Researcher: The target is a RAMA domain-containing protein from Bacillales: MDKSLSLTVKRSKGGTRRTLPKIDAMLDWGVVKEGDIIVAKDRGNEGVLQANGNILADDKELSLQAWLKEIYGWSSVQTYVFAIHKQSGKSLSAIREEYMEHQAKDVSNNL

The starting antibody Fv, numbered sequentially along each chain, is: VH: EVQLLESGGGLVQPGGSLRLSCAASGFTLSDAYMAWVRQAPGKGLEWVSLLTMYLGKTYYADSVKGRFTISRDNSKNTLFLQMNRLRVEDTAVYFCVRDTDDDDELDLLWGRGTLVTVSS VL: DIQMTQSPSTLSASVGDRVTMTCRASQTVYNALAWYQQKPGKAPKLLIYQASNLQSGIPSRFSGSGSGTEFTLTISSLQPDDVATYYCQQYFEPETFGLGTKVEIK

Predicted complex (target, then binder):
């Protein structure tokens, strides 16, 4: 039940950082689905995306961020860049960015 | 106050063993990624070992693999580095380091270090 | 293993000078790059994380740039308190450090 660890307090300093929509939003959008396979970039470790946004791998369920930190070791890099949606071959970051660009264009066209 | 305090350093002969301890206060050690980093006199920093937070995976630098073992005792809130078959090149100040940050930040806590001298 | 190369090994400059030092990785570390300041007898102090993000409490004269394999730390106006050795560190995988750049005042 540690799925909320990635949702607490941001500690960004100095530079400008925005909170981007996370895996729960992407599941709500339907751009990824429960049962999809997520691959750790350049490592090949795989896990199954759960309805709550966690990753099930080797009979253990961790948040997406925690799962990747365990694979890459000490410090994580950008979680959504290193999470690859196996079916599409795209990172979760790319899938999210494409959806958000489409949404912004659709809203603009309906004005 | 959040602190890391290393101990167990000292003078040891080549081939000997030492066990370093890192006592954590002000946070729960099992809620963090923990590492050992060393610095030989007059030299740069060298990563030594890492213990992951959730799965307890251990990672080692090639220079120490098979000789050093990282571990923790959650009941004592203490991280350990067991160093066996020590060599002169293992002479360094050893730092305990914590990382509890998310993927958008790197927020490290360093101990004061403990000196290990390997010499005949 | 990802090897980190820093240059120059020693840098001398005057107070007020703009100082630039570089760090190269043997393969991409994306933006998982940190810069540290270390003074003799002290633990390293984090300055910059994710290549360009300034750590809380660090003076704004410090800045970082770069991505992939090439990274730069800049001190816009060198101060006496900035005399130290500066290390880069990759943390894309179990981390490695550069050998450092020692900054001195002429």
């Amino acid at each position: 039940m540690d799925k909320s660890l990635s949702l607490t307090v941001k500690r960004s300093k100095g530079g400008t950082r925005r909170t981007l929509p996370k895996i729960d939003a992407m599941l709500d959008w339907g751009v990824v689905k429960e049962g999809d396979i997520i691959v750790a970039k350049d490592r090949g470790n795989e896990g199954v995306l759960q309805a709550n946004g966690n990753i099930l791998a080797d009979d253990k369920e961790l948040s997406l961020q925690a799962w990747l930190k365990e694979i890459y070791g000490w410090s994580s890099v950008q979680t959504y860049v290193f999470a690859i949606h196996k079916q599409s071959g795209k990172s979760l970051s790319a899938i999210r960015e494409e959806y958000m660009e489409h949404q912004a264009k659709d809203v603009s066209n309906n004005l | 106050e959040v602190q890391l305090l290393e101990s167990g350093g000292g003078l040891v002969q080549p081939g000997g063993s030492l066990r370093l301890s890192c006592a954590a206060s002000g946070f729960t050690l099992s809620d963090a990624y923990m590492a050992w980093v060393r610095q030989a006199p007059g030299k740069g920093l060298e990563w030594v070992s890492l213990l992951t937070m959730y799965l307890g995976k251990t990672y080692y630098a090639d220079s120490v693999k098979g000789r050093f073992t990282i571990s923790r005792d959650n009941s004592k809130n203490t991280l350990f580095l067991q160093m066996n078959r020590l060599r002169v090149e293992d002479t360094a100040v050893y730092f305990c380091v914590r990382d509890t940050d998310d993927d958008d930040e790197l927020d490290l806590l360093w101990g004061r270090g403990t000196l290990v001298t390997v010499s005949s | 293993d990802i090897q980190m190369t820093q240059s120059p090994s020693t840098l001398s400059a005057s107070v007020g000078d703009r100082v630039t030092m570089t760090c190269r990785a043997s393969q991409t570390v994306y933006n998982a790059l940190a810069w540290y300041q270390q003074k003799p007898g002290k633990a390293p102090k984090l300055l910059i994380y994710q290549a360009s993000n300034l750590q809380s409490g660090i003076p704004s004269r410090f800045s970082g740039s770069g991505s992939g394999t090439e990274f730069t730390l800049t001190i816009s106006s060198l101060q006496p308190d900035d005399v130290a050795t500066y290390y880069c560190q990759q943390y894309f995988e179990p981390e490695t450090f550069g050998l450092g750049t020692k900054v001195e005042i002429k």

Modeller: All structures and outcomes here are computed, with no experimental confirmation.

Researcher: I'm tempted to drop VH D102→W. Would I miss a better predicted binder?

Modeller: No, drop it; predicted binding declines. The CDR-H3 aspartate only grazes target Q65, and tryptophan leaves no reliable pose. The loop may not accommodate such a large ring.

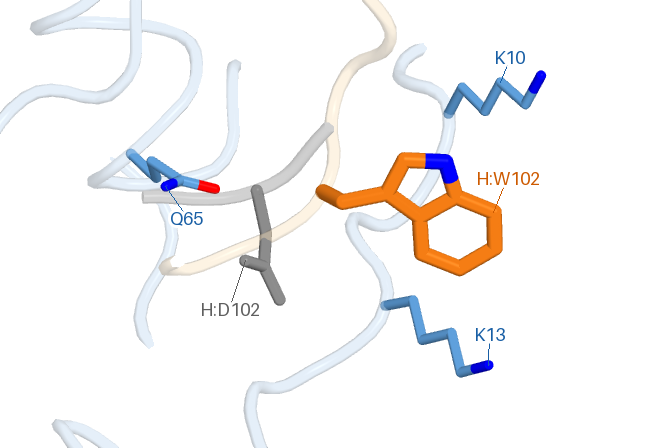
VH D102→W with target K10, K13 and Q65, showing the old side chain in gray, the new in orange and the target in blue. Each close-up shows one of several predicted models, with close polar atoms joined by dashes; only those that persist from model to model count as bonds in the text.

Researcher: With VH D101→S, would predicted binding get stronger?

Modeller: Yes, much stronger, and this candidate becomes the reference. The aspartate brushes target Q65 and K69, whereas serine's backbone hydrogen-bonds to K69. The pose shifts, giving VH D104 packing against target T19 and a salt bridge to K22, while VL Y30 leaves target F82 and VL E95 leaves target W74. Removing a charge from the acidic CDR-H3 may let it settle better.

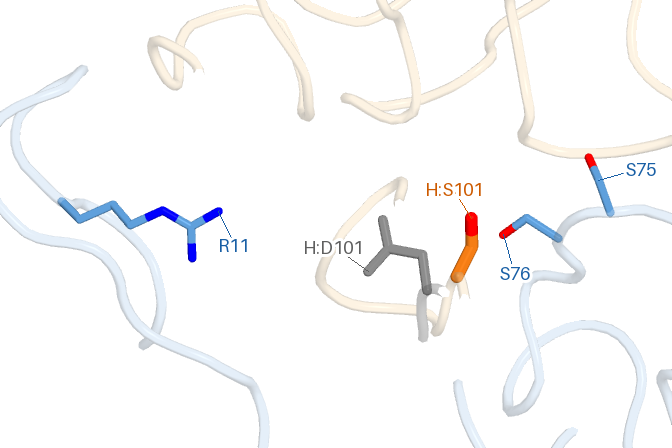
VH D101→S with target R11, S75 and S76.

Researcher: Is VH Y59→P worth pursuing?

Modeller: Not for binding, which is predicted to stay about the same. This CDR-H2 tyrosine hydrogen-bonds to the backbone of target E70 and I71 and rests against Y72 and G73. Proline keeps only G73, but in the shifted pose VH K57 bonds to the E70 backbone, perhaps compensating.

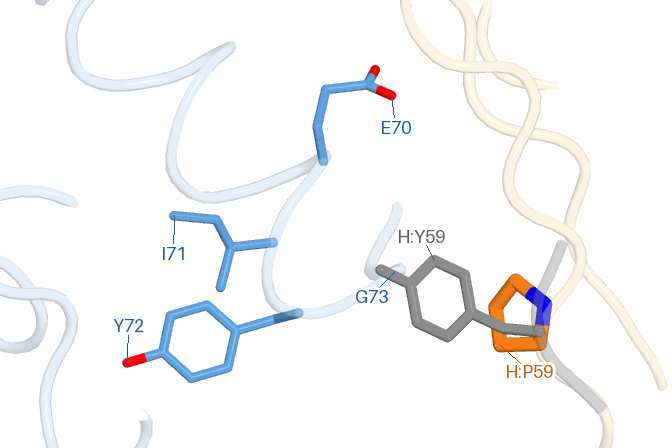
VH Y59→P with target E70, I71, Y72 and G73.

Researcher: Does VL N53→D give the target a stronger partner than the reference?

Modeller: No, an equivalent one is predicted. The pose moves, but both CDR-L2 residues merely skim target R17, so the added charge gains no salt bridge.

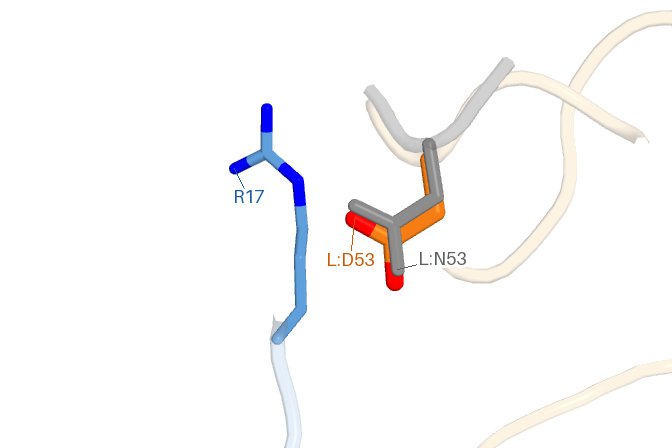
VL N53→D with target R17, the old binder laid onto the new pose.

Researcher: What consequence does VH D99→E + VL Y30→W have?

Modeller: Predicted binding becomes far weaker. VH 99 still leans on target S75, and VL 30 has no stable contact either way. However, the pose shifts: VH D103 loses its hydrogen bond to target Q65, and VH D104 loses target T19 and K22. CDR-H3 seems displaced, though neither substitution can be blamed alone.

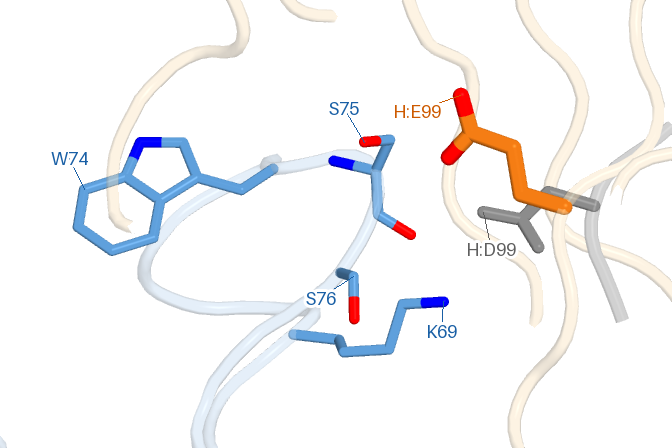
VH D99→E with target K69, W74, S75 and S76.

Researcher: Does VH Y59→W weaken the interaction?

Modeller: Yes, the prediction is weaker. Tryptophan lies against target G73 and W74, giving up tyrosine's backbone bonds to E70 and I71. The pose changes and VL L54 meets target G14, but unlike with proline, no neighbour makes up the E70 bond, which may explain the difference.

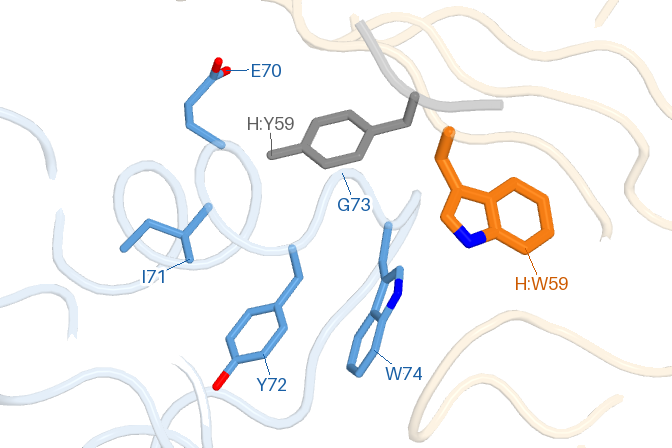
VH Y59→W with target E70, I71, Y72, G73 and W74.

Researcher: Would skipping VL F92→Y cost me a better binder?

Modeller: No, it is expected to bind about the same. Despite a pose shift, either CDR-L3 ring packs against target Q78 and V81, and the hydroxyl adds no bond.

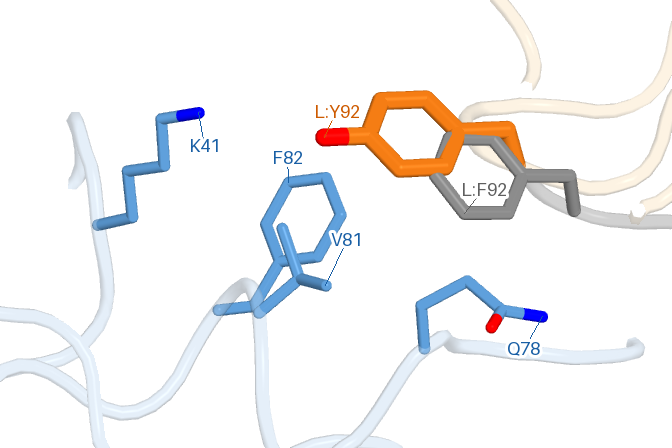
VL F92→Y with target K41, Q78, V81 and F82.

Researcher: If the binder carried VL P94→K, would binding strengthen?

Modeller: Yes, it is predicted to, making this the reference. Lysine lies against target W74, as proline does. The pose adjusts so that VH D103 meets target Y80 and the VL Y91 backbone hydrogen-bonds to target Q78. Releasing proline's backbone constraint may help CDR-L3 fit.

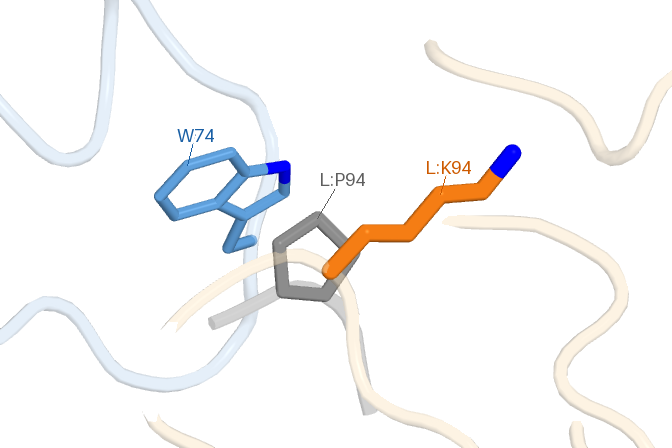
VL P94→K with target W74.

Researcher: With that lysine present, is VL F92→Y worth pursuing?

Modeller: Not for predicted binding, which hardly changes. Both rings now cover target F82 as well as Q78 and V81, so the ring appears to be what counts.

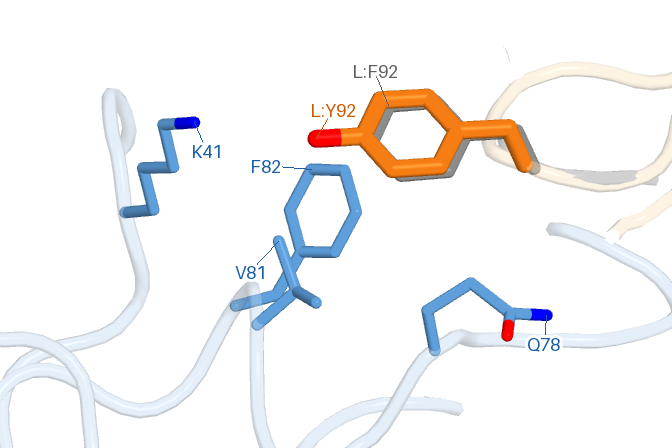
VL F92→Y with target K41, Q78, V81 and F82.

Researcher: Does VH L50→G + VL Y91→H make a stronger partner?

Modeller: No, a weaker one is predicted. Glycine removes the CDR-H2 leucine's packing on target G73 and S75. Histidine keeps the backbone bond to target Q78 and swaps packing on S76 for another backbone bond. As the pose shifts, VH Y33 moves from target K69 and E70 to G73 and W74. Lost leucine bulk could be responsible, but the substitutions aren't separated.

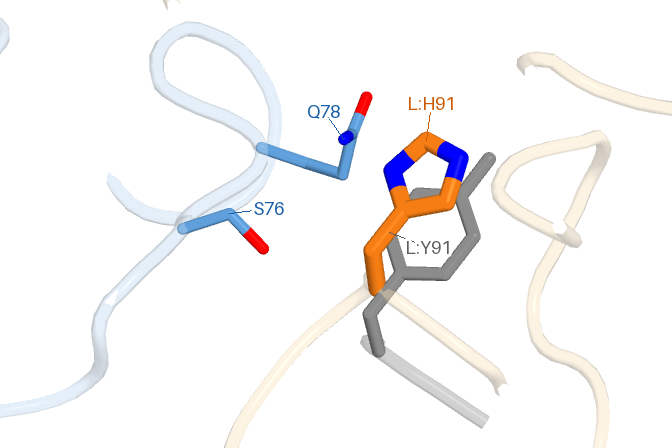
VL Y91→H with target S76 and Q78.

Researcher: What does VL Q55→Y + VL E95→V do?

Modeller: Modelled binding becomes weaker. Neither residue at VL 55 steadily touches the target. VL E95, in CDR-L3, packs against target W74 and S75 and hydrogen-bonds to the S75 side chain and the S75 and S76 backbone. Valine's side chain cannot hydrogen-bond and only brushes S75, and VL Y91 loses its bond to target Q78. Valine is the likelier cause, though it isn't isolated.

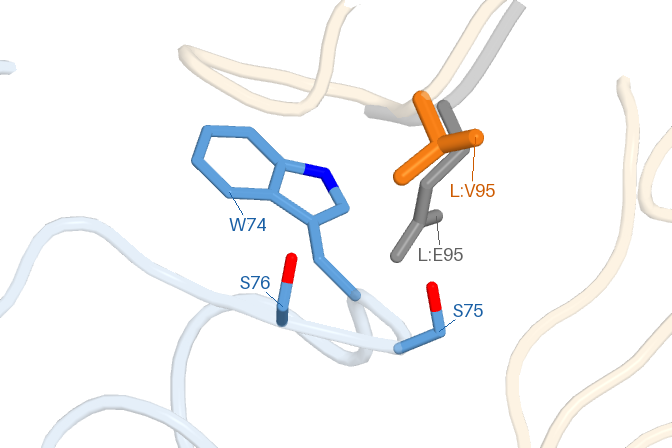
VL E95→V with target W74, S75 and S76.

Researcher: Does VH M53→N weaken the interaction?

Modeller: Yes, according to the prediction. Methionine's backbone hydrogen-bonds to target E70, which asparagine scarcely reaches. The side chain may influence how CDR-H2 presents its backbone.

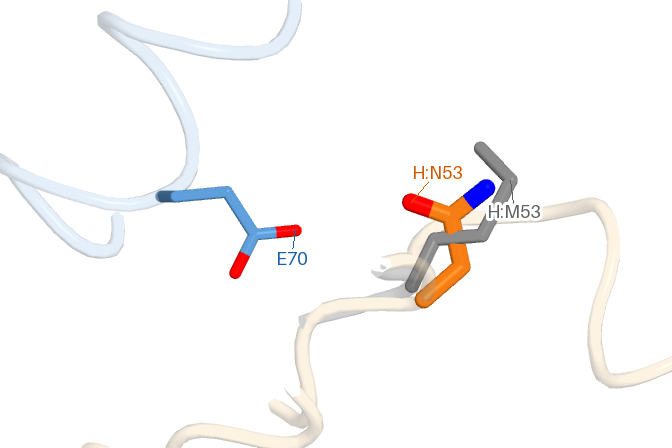
VH M53→N with target E70.

Researcher: If I drop VH Y33→Q, do I miss a better binder?

Modeller: No, predicted binding is about equal. The CDR-H1 tyrosine packs against target K69 and E70 and hydrogen-bonds to E70. Glutamine instead bonds to the backbone of target W74 and S75, perhaps offsetting those losses and the packing lost by VH L50, Y54 and D103.

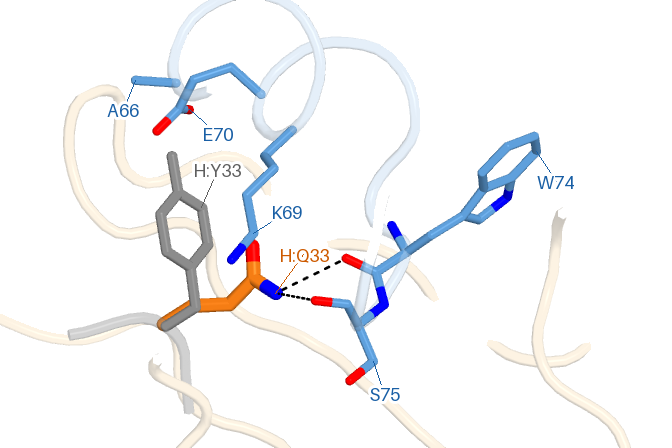
VH Y33→Q with target A66, K69, E70, W74 and S75.

Researcher: Would VH D103→E strengthen binding?

Modeller: No, it is expected to stay about the same. The longer acid keeps the hydrogen bond to target T79 and trades packing on Y80 for a salt bridge to K22, while VH L50 loses target S75. These changes seem to cancel.

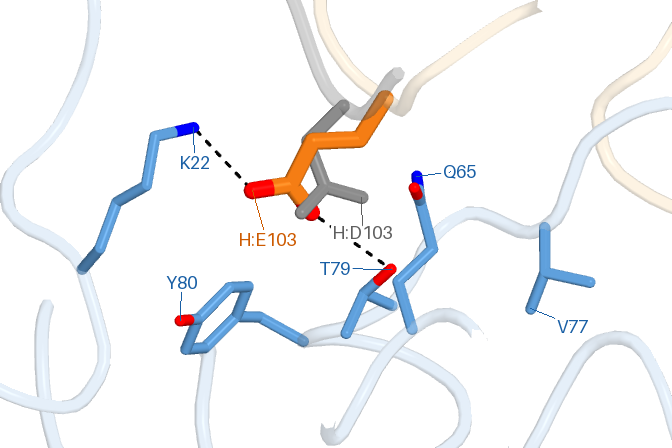
VH D103→E with target K22, Q65, V77, T79 and Y80.

Researcher: Is VH M53→R + VH S101→N worth pursuing?

Modeller: Yes, it is predicted to bind better and becomes the reference. Arginine preserves the backbone bond to target E70. Serine by now only grazes target Q65 and K69, whereas asparagine bonds to K69 through its backbone and also to the backbone and side chain of target S75. These bonds may outweigh packing lost by VH L50, VH D103 and VL A32, but neither substitution can claim sole credit.

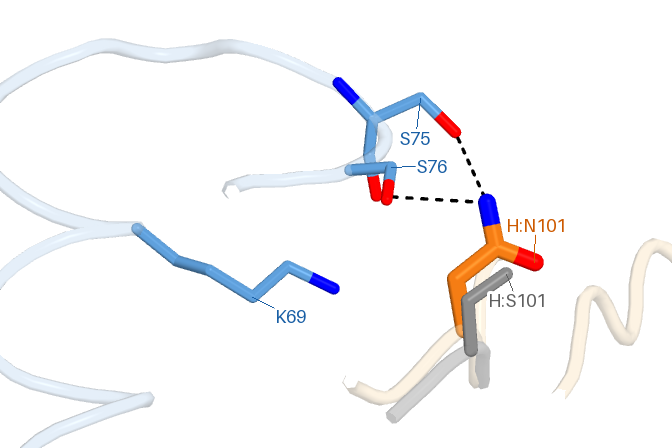
VH S101→N with target K69, S75 and S76.

Researcher: Does VH T52→E give a stronger partner than the reference?

Modeller: No, a far weaker one is predicted. The CDR-H2 threonine nestles against target E70 and hydrogen-bonds to it, while glutamate yields no dependable pose. A longer, negative side chain probably crowds and repels E70.

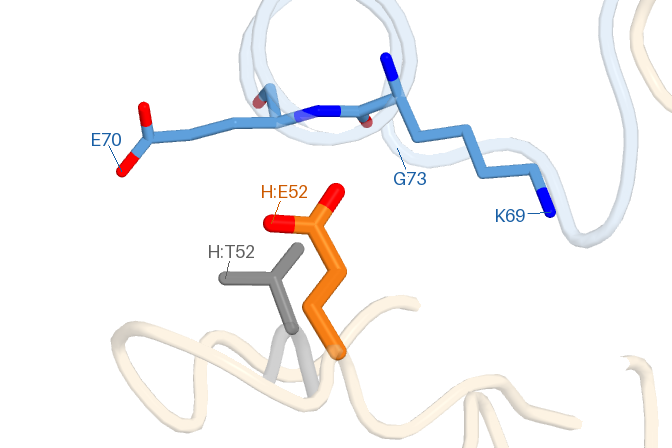
VH T52→E with target K69, E70 and G73.

Researcher: Which design is best overall?

Modeller: The one carrying VH M53→R + VH D101→N + VL P94→K, with a confidently modelled interface and far better predicted binding than the start: VH: EVQLLESGGGLVQPGGSLRLSCAASGFTLSDAYMAWVRQAPGKGLEWVSLLTRYLGKTYYADSVKGRFTISRDNSKNTLFLQMNRLRVEDTAVYFCVRDTNDDDELDLLWGRGTLVTVSS VL: DIQMTQSPSTLSASVGDRVTMTCRASQTVYNALAWYQQKPGKAPKLLIYQASNLQSGIPSRFSGSGSGTEFTLTISSLQPDDVATYYCQQYFEKETFGLGTKVEIK

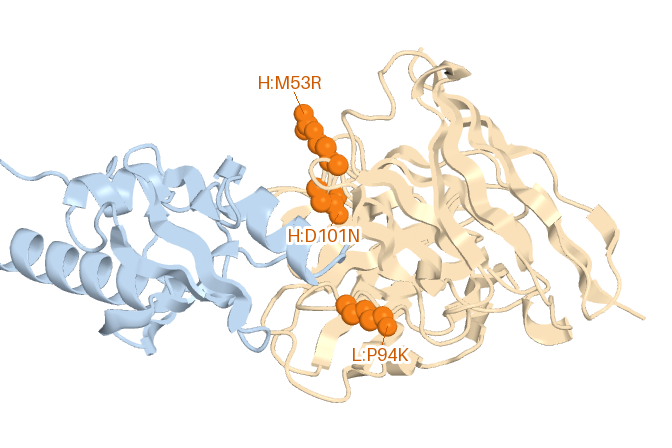
The whole final complex, with the target pale blue, the binder pale orange and side chains that differ from the start as orange spheres.

Researcher: What does this target want from a binder?

Modeller: The predictions favor hydrogen-bond donors around target E70: a small hydroxyl at VH 52 and the backbone of VH 53 to 55, supported by long methionine or arginine at VH 53. Tyrosines at VH 33 and 59 contribute, though glutamine and proline, respectively, are tolerated.

At target K69 and the W74 to S76 loop, they favor neutral, polar VH 101, lysine over proline at VL 94, and probably VH D99, VH L50 and VL E95. Acids at VH 103 and 104 suit target T79 and K22, and an aromatic ring at VL 92 suits target Q78, V81 and F82.

They disfavor glutamate at VH 52, asparagine at VH 53, aspartate at VH 101, and tryptophan at VH 59 or 102.